# Swapping side chains on a minibinder against a bacterial esterase

The target was a bacterial esterase, possibly just one domain of it.

Target sequence: MGGNKWFGSVAHVYHHLQPEDEKRAAIFCQNYGEAGAIDFFGPKLGLPPAISGHQNYFLWGPGDWTGEVVLILDSSDDHERELFASVEDLGQVVSSPLAMPFERRNHIYLCRDLKISVQELWPRLKKWL

Starting binder: SLEALAPELERAFLARFERFLRLNREATRDPDPDSKIAQMDETGMEMLMIAKALRRTNAEIAA

Predicted structure:
Amino acid sequence: MGGNKWFGSVAHVYHHLQPEDEKRAAIFCQNYGEAGAIDFFGPKLGLPPAISGHQNYFLWGPGDWTGEVVLILDSSDDHERELFASVEDLGQVVSSPLAMPFERRNHIYLCRDLKISVQELWPRLKKWL
Amino acid sequence: SLEALAPELERAFLARFERFLRLNREATRDPDPDSKIAQMDETGMEMLMIAKALRRTNAEIAA
């Protein structure tokens, strides 16, 4: 299975977070396939559930996520800098095997301290589709 | 039974995951990839729905 390298990279980043970040972090995925794959493979790798603005994940809500810490896979940090008080680029990861061919190099951003409530944020995530 | 359903959903997910990866490689080499991209979108949605069904099935087994 050609996708294990990307999951290993995500798991590596997650498990190398400081303990206070790790216990609060969620993993946000903007792509249906990525979110599904994190939800499928993630438990065996010790990963938290994915959160996503896609309609199906939107209906299930953010779970226990408080907005304090999230790992976001994105091509740039423009939206993240608008939403979070702190955005740290943890670097370019191996291209997601689930990214579309036209999607950019993937970065993992460590985002801290959501500026608005999770309840305010959640409806706005549908527009990231 | 619910316990028999979980492995079927796992197999179904993995089949779509492999298909998605194959389509991605083919689309990357294709000068006109629109049809393959559409198939990837559909396959990704199937992956999501199967993952949801599996999480629900596992929660019901645990209850």
């Amino acid at each position: 299975m050609g996708g294990n390298k990307w999951f290993g990279s995500v798991a590596h980043v997650y498990h190398h977070l400081q303990p206070e970040d790790e216990k609060r972090a969620a993993i946000f995925c903007q792509n249906y396939g990525e979110a599904g794959a994190i939800d499928f493979f993630g438990p065996k790798l010790g990963l938290p559930p994915a959160i996503s603005g896609h309609q199906n994940y939107f209906l299930w809500g953010p779970g226990d996520w408080t907005g304090e810490v999230v790992l976001i896979l994105d091509s740039s940090d423009d939206h993240e800098r608008e939403l979070f008080a702190s955005v740290e680029d943890l670097g370019q990861v191996v291209s997601s095997p689930l990214a579309m061919p036209f999607e950019r190099r993937n970065h993992i951003y460590l985002c801290r301290d959501l500026k608005i409530s999770v309840q305010e944020l959640w409806p706005r995530l549908k527009k990231w589709l | 039974s619910l316990e028999a359903l979980a492995p079927e959903l796992e197999r179904a997910f993995l089949a779509r995951f492999e298909r998605f990866l194959r389509l991605n490689r083919e689309a990357t080499r294709d000068p006109d990839p629109d049809s393959k991209i559409a198939q990837m979108d559909e396959t990704g949605m199937e992956m999501l729905m199967i993952a949801k069904a599996l999480r629900r099935t596992n929660a019901e087994i645990a209850a």

All structures and outcomes here were computed rather than measured, with each swap's effect inferred from the predicted complex.

## Near the target's His54 and Asn56

The first trial, M49D, was predicted to bind far more tightly than the starting design. Met49, on the binder's second helix, had only grazed the target's Asn56, whereas Asp49 sat against it and formed a hydrogen bond. The binder's Met45 and Leu48 also gained contact with the target's His54, though Leu48 left the target's Tyr32. A short hydrogen-bond acceptor probably suited this polar loop better than a flexible, greasy chain. M49D was carried forward as the best design so far.

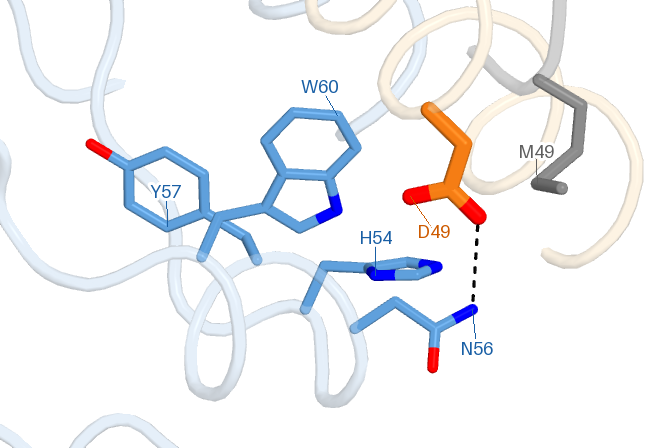
M49D with the target's His54, Asn56, Tyr57 and Trp60, showing the old side chain in gray, the new one in orange and target residues in blue. Here and below, any dashes link polar atoms that lie close in one sampled model; the discussion ignores those that don't recur across predictions.

M45R, one turn back along that helix, scored far below the best design so far. The binder's Met45 had rested against the target's Tyr32 and His54, but with arginine the complex could not be modelled reliably. Those rings may favor a neutral neighbor over a charged group that is costly to strip of water.

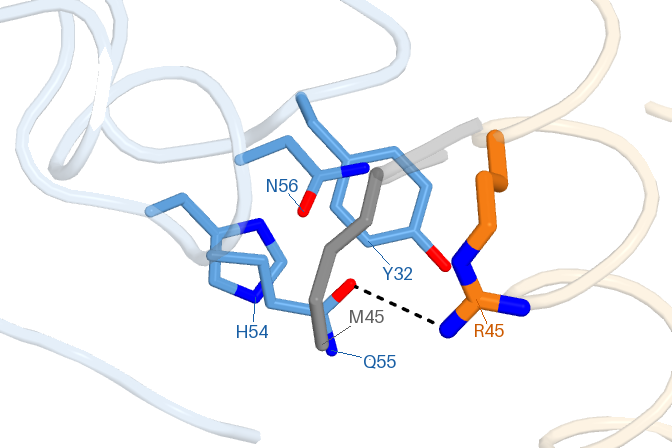
M45R with the target's Tyr32, His54, Gln55 and Asn56.

## At the target's Pro97 and Asp39

On the binder's first helix, L21M was predicted to impair binding severely. Methionine reached the same target residues as leucine, Pro97 and Leu98, so the local contacts did not explain the drop. The losses lay on the other helix: the binder's Leu48 left the target's His54, Asp49 no longer nestled against the target's Asn56, and Arg55 lost its salt bridge to the target's Asp39. Leucine's shape may have helped set the angle of the whole binder.

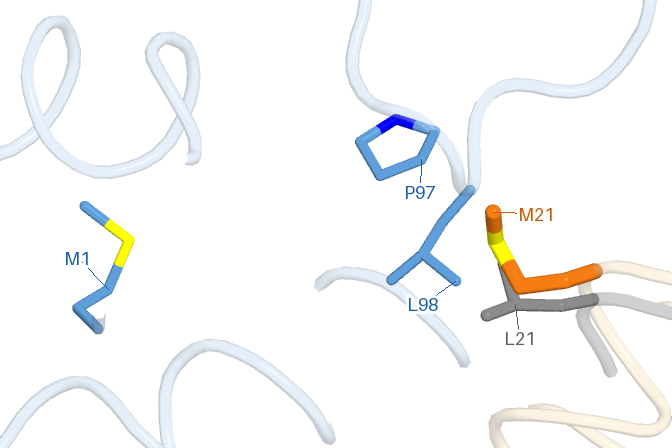
L21M with the target's Met1, Pro97 and Leu98.

K52R kept the positive charge, yet scored far below the best design so far. Like Lys52 on the binder's second helix, arginine made a salt bridge to the target's Asp39 and a hydrogen bond to the backbone of its Ala50. However, it lacked lysine's snug fit against the target's Asp39 and Tyr57.

The binder's Met45 and Asp49 picked up the target's Tyr57, but Asp49 lost its hydrogen bond to the target's Asn56. The binder's Asp41 and Leu48 also parted from the target's Tyr32 and His54, respectively. Arginine's broader tip apparently fitted less well than lysine's slender one.

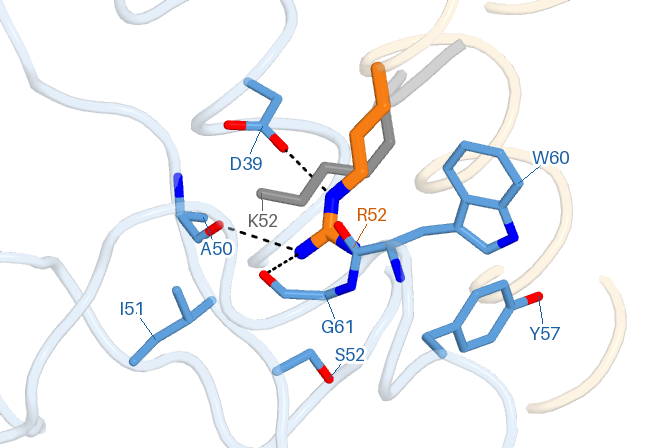
K52R with nearby target residues, including Asp39, Ala50, Tyr57 and Trp60.

## Around the target's Phe40 and Phe41

The next trial, F17M, was predicted to bind far more weakly. Phe17, on the binder's first helix, had lain against the target's Phe41 and Leu98, and the methionine version gave no dependable docking. Methionine is also hydrophobic, so the missing feature was probably the broad, rigid ring.

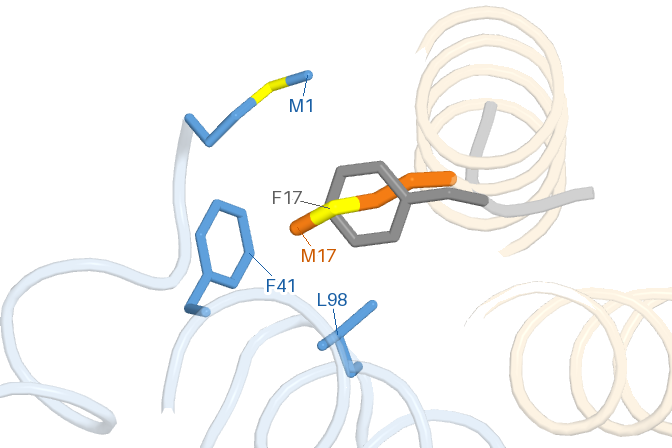
F17M with the target's Met1, Phe41 and Leu98.

E10F also scored far below the best design so far. Glu10, earlier on the same binder helix, had leaned on the target's Phe40, but adding a ring there left the binder's placement uncertain. Glutamate can lay its methylene groups against a ring while keeping its charge in water, and that combination of reach and polarity may have mattered.

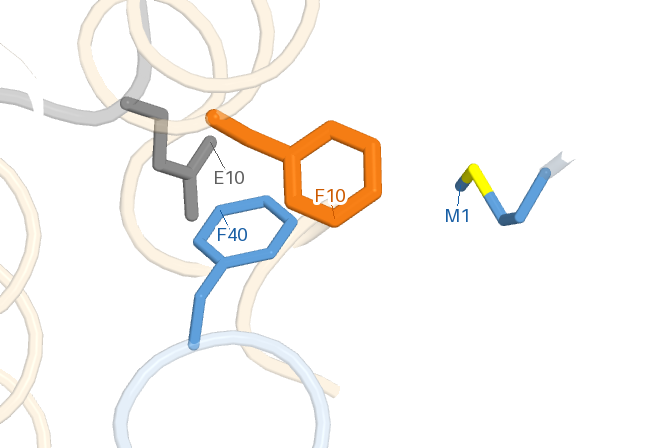
E10F with the target's Met1 and Phe40.

With L54K, the prediction was for much weaker binding. The binder's Leu54 had met the target's Phe40 from the second helix, and no trustworthy complex emerged with lysine. The swap likely cost a compact hydrophobic contact while pushing a charge into a nonpolar patch.

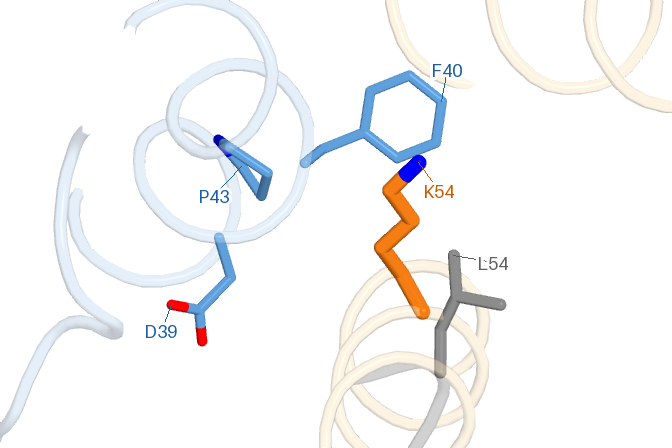
L54K with the target's Asp39, Phe40 and Pro43.

F13L was predicted to impair binding greatly. From the first helix, the binder's Phe13 had spanned the target's Gly36, Phe40 and Phe41, whereas the leucine variant found no convincing position. Glycine has no side chain, which leaves an open spot on the target helix, and a smaller aliphatic residue probably could not cover it while reaching the neighboring rings.

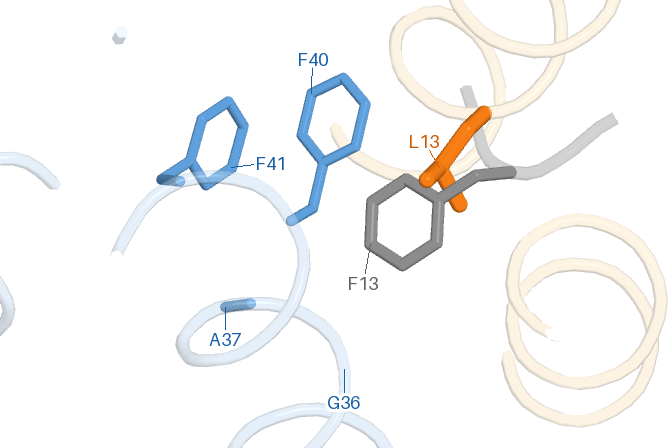
F13L with the target's Gly36, Ala37, Phe40 and Phe41.

## The middle of the binder's second helix

A51D scored far below the best design so far. The methyl group of the binder's Ala51 had been tucked against the target's Gly36, Asp39 and Phe40. With aspartate, the docking became unreliable, plausibly because it put a larger, negative group in a tight space beside the target's own Asp39.

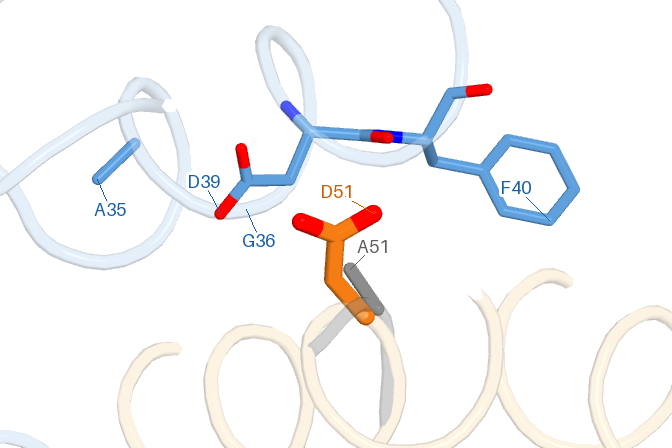
A51D laid onto the earlier design's pose, with the target's Ala35, Gly36, Asp39 and Phe40.

A51L, a nonpolar swap at the same spot, was predicted to bind far more weakly. It too yielded no dependable complex. Leucine carries no charge, so this pointed to a shortage of room where the binder's helix passed over the target's Gly36.

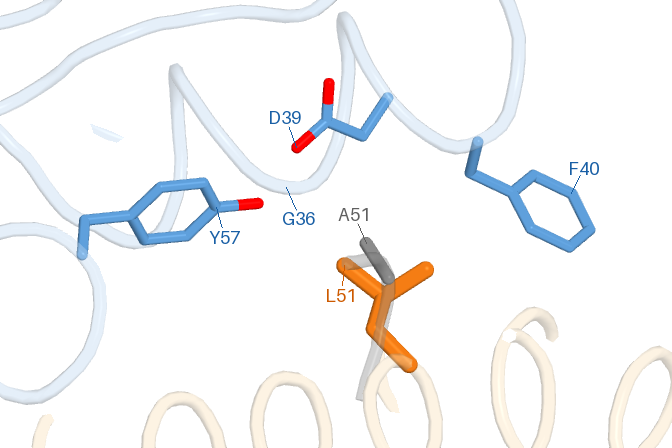
A51L with the target's Gly36, Asp39, Phe40 and Tyr57.

For A51K, the prediction was again a large impairment of binding. Lysine could in principle have paired with the target's Asp39, but the binder could not be placed with any certainty. A complementary charge seemingly did not make up for the extra length.

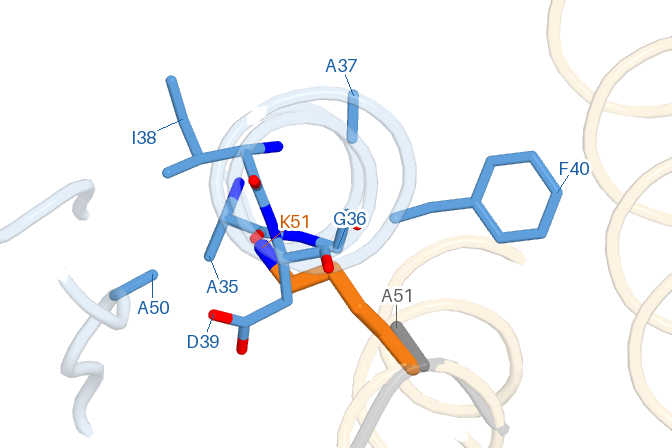
A51K laid onto the earlier design's pose, with target residues including Gly36, Asp39, Phe40 and Ala50.

A51F scored far below the alanine version as well. Despite the target's Phe40 offering an aromatic partner, no credible arrangement resulted. A ring in place of a methyl group would likely have wedged the binder and target helices apart.

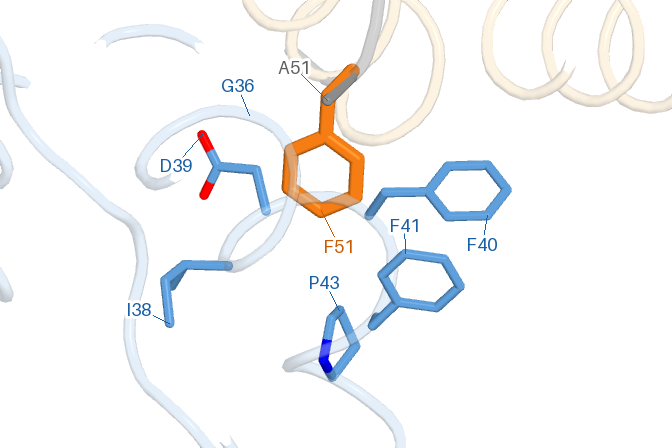
A51F laid onto the earlier design's pose, with target residues including Gly36, Asp39, Phe40 and Phe41.

D49F was predicted to bind much more weakly than the best design so far. It removed the side chain that hydrogen-bonded to the target's Asn56, and the modelled complex became doubtful. Together with the original methionine, this suggested that binder position 49 favored a small polar acceptor over hydrophobic bulk.

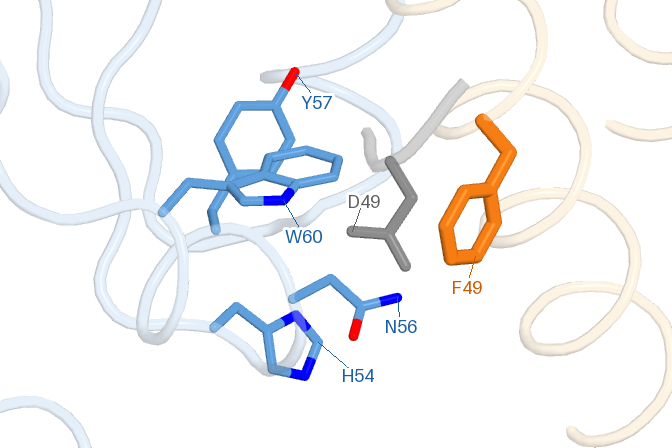
D49F with the target's His54, Asn56, Tyr57 and Trp60.

A51S added only a hydroxyl, but it scored far below the best design so far. The binder's Ser51 still touched the target's Gly36 and Asp39, while alanine's contact with the target's Phe40 disappeared. A hydroxyl is costly to bury without a partner. Taken together, the swaps here implied that the site needed a side chain both tiny and nonpolar.

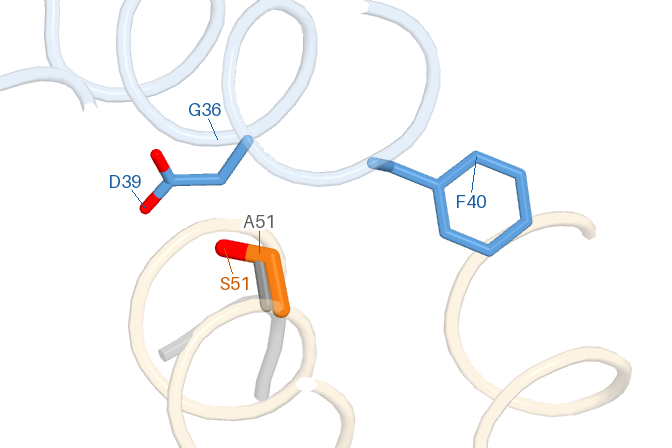
A51S with the target's Gly36, Asp39 and Phe40.

M47S was predicted to impair binding heavily. The binder's Met47 had covered the target's Gly33, and the serine variant did not settle into a reliable position. The long nonpolar chain had probably filled space above the glycine that serine could not reach.

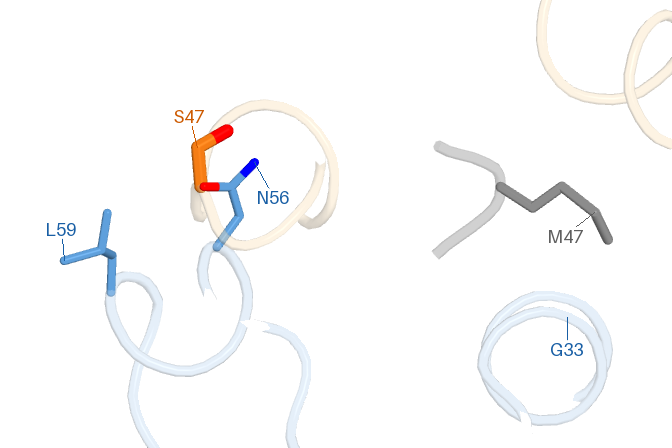
M47S laid onto the earlier design's pose, with the target's Gly33, Asn56 and Leu59.

## Near the target's Met100, and along the first helix

The charge reversal D41K scored above the best design so far. Asp41, early in the binder's second helix, had touched the target's Tyr32, while Lys41 lay against the target's Met100 instead. The binder's Asp49 traded its contact and hydrogen bond with the target's Asn56 for a hydrogen bond to Tyr57, and the binder's Arg56 left the target's Trp60.

Lysine formed no salt bridge, so the gain may have come from its hydrocarbon stem meeting the methionine, or from the accompanying rearrangement. D41K was kept alongside M49D for the trials that followed.

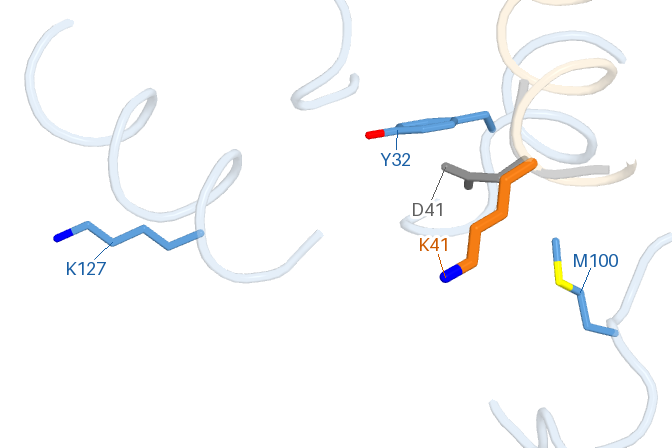
D41K with the target's Tyr32, Met100 and Lys127.

Tried on that updated design, F13I was predicted to bind far more weakly. The binder's Phe13 had still bridged the target's Gly36, Phe40 and Phe41, and isoleucine, like leucine, left the docking unresolved. Two differently branched side chains faring alike strengthened the case for an aromatic ring.

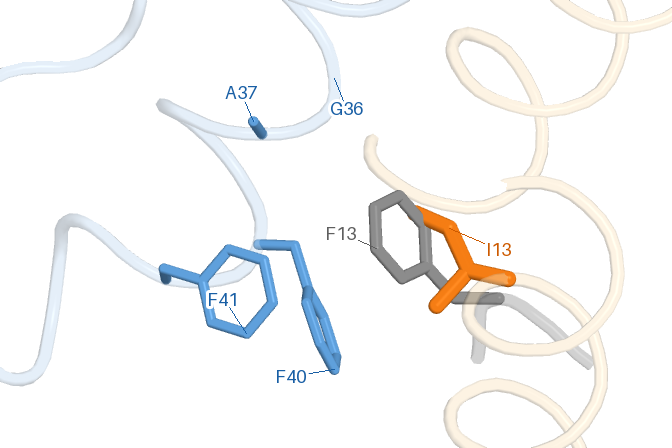
F13I with the target's Gly36, Ala37, Phe40 and Phe41.

L21Y scored far below the best design so far. Tyrosine kept the contact with the target's Pro97 but lost the one with Leu98. The binder's Phe20 gained the target's Met100, and its Asp49 switched its hydrogen bond from the target's Tyr57 back to Asn56. As with methionine here, the salt bridge from the binder's Arg55 to the target's Asp39 broke, hinting again that leucine's shape helped seat both helices.

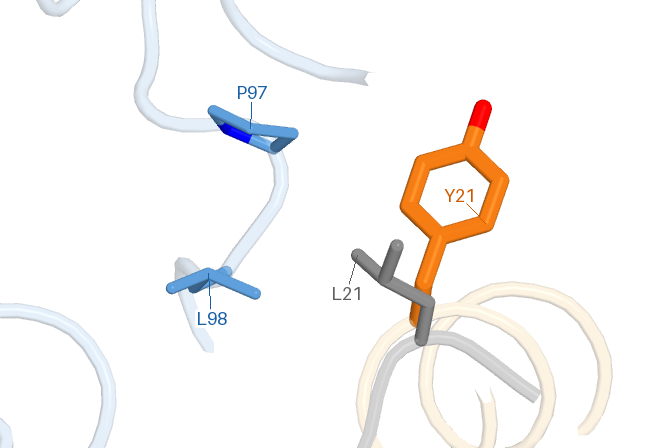
L21Y with the target's Pro97 and Leu98.

E10D was predicted to bind more weakly, though the drop was smaller than with phenylalanine at this binder position. Aspartate still touched the target's Phe40, so the contacts offered no clear explanation. Its shorter stem may have covered the ring less well, and aspartate also favors helices less than glutamate does.

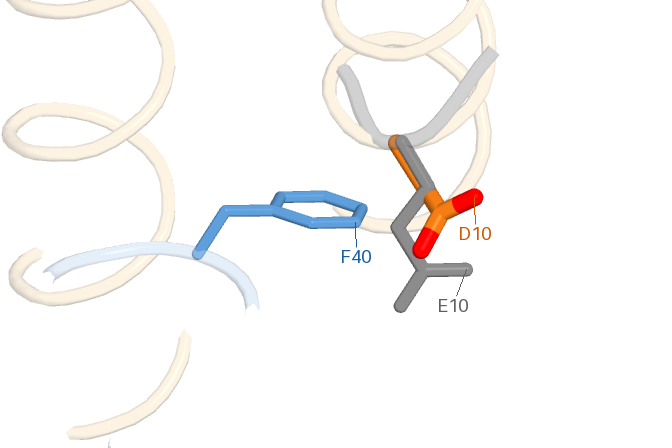
E10D with the target's Phe40.

## The whole interface

The best design overall was D41K/M49D. It scored far above the start and gave a confidently predicted interface, in which the binder's Asp49 hydrogen-bonded to the target's His54 and Tyr57.

Final binder: SLEALAPELERAFLARFERFLRLNREATRDPDPDSKIAQMKETGMEMLDIAKALRRTNAEIAA

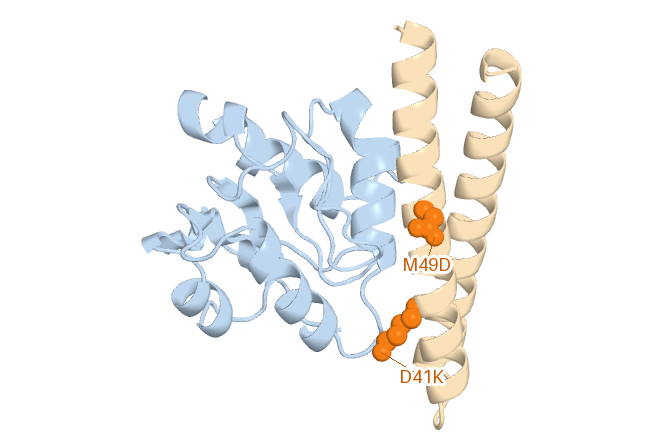
The final complex, with the target in pale blue, the binder in pale orange and the side chains changed by D41K/M49D as orange spheres.

The predictions favored a closely fitted, largely hydrophobic cover over the target's Gly33, Gly36, Phe40, Phe41 and Leu98. On the binder, that meant aromatic rings at 13 and 17, leucine at 21 and 54, methionine at 47 and a tiny alanine at 51. Neutral Met45 suited the target's Tyr32 and His54, and Glu10 was the preferred neighbor for its Phe40. The binder's Leu48 and the hydrogen bonds from its Asn24 to the target backbone also featured, though neither was varied.

Around this core, the predictions favored a short acceptor at binder position 49, lysine at 41 beside the target's Met100, and lysine at 52 sharing the target's Asp39 with the binder's Arg55. They disfavored bulk or polarity at 51, positive charge at 45 or 54, large hydrophobic groups at 49, and aliphatic stand-ins for the rings. Even conservative swaps such as K52R, L21M and A51S were predicted to weaken binding greatly, suggesting that this surface demanded the right shape as well as the right chemistry.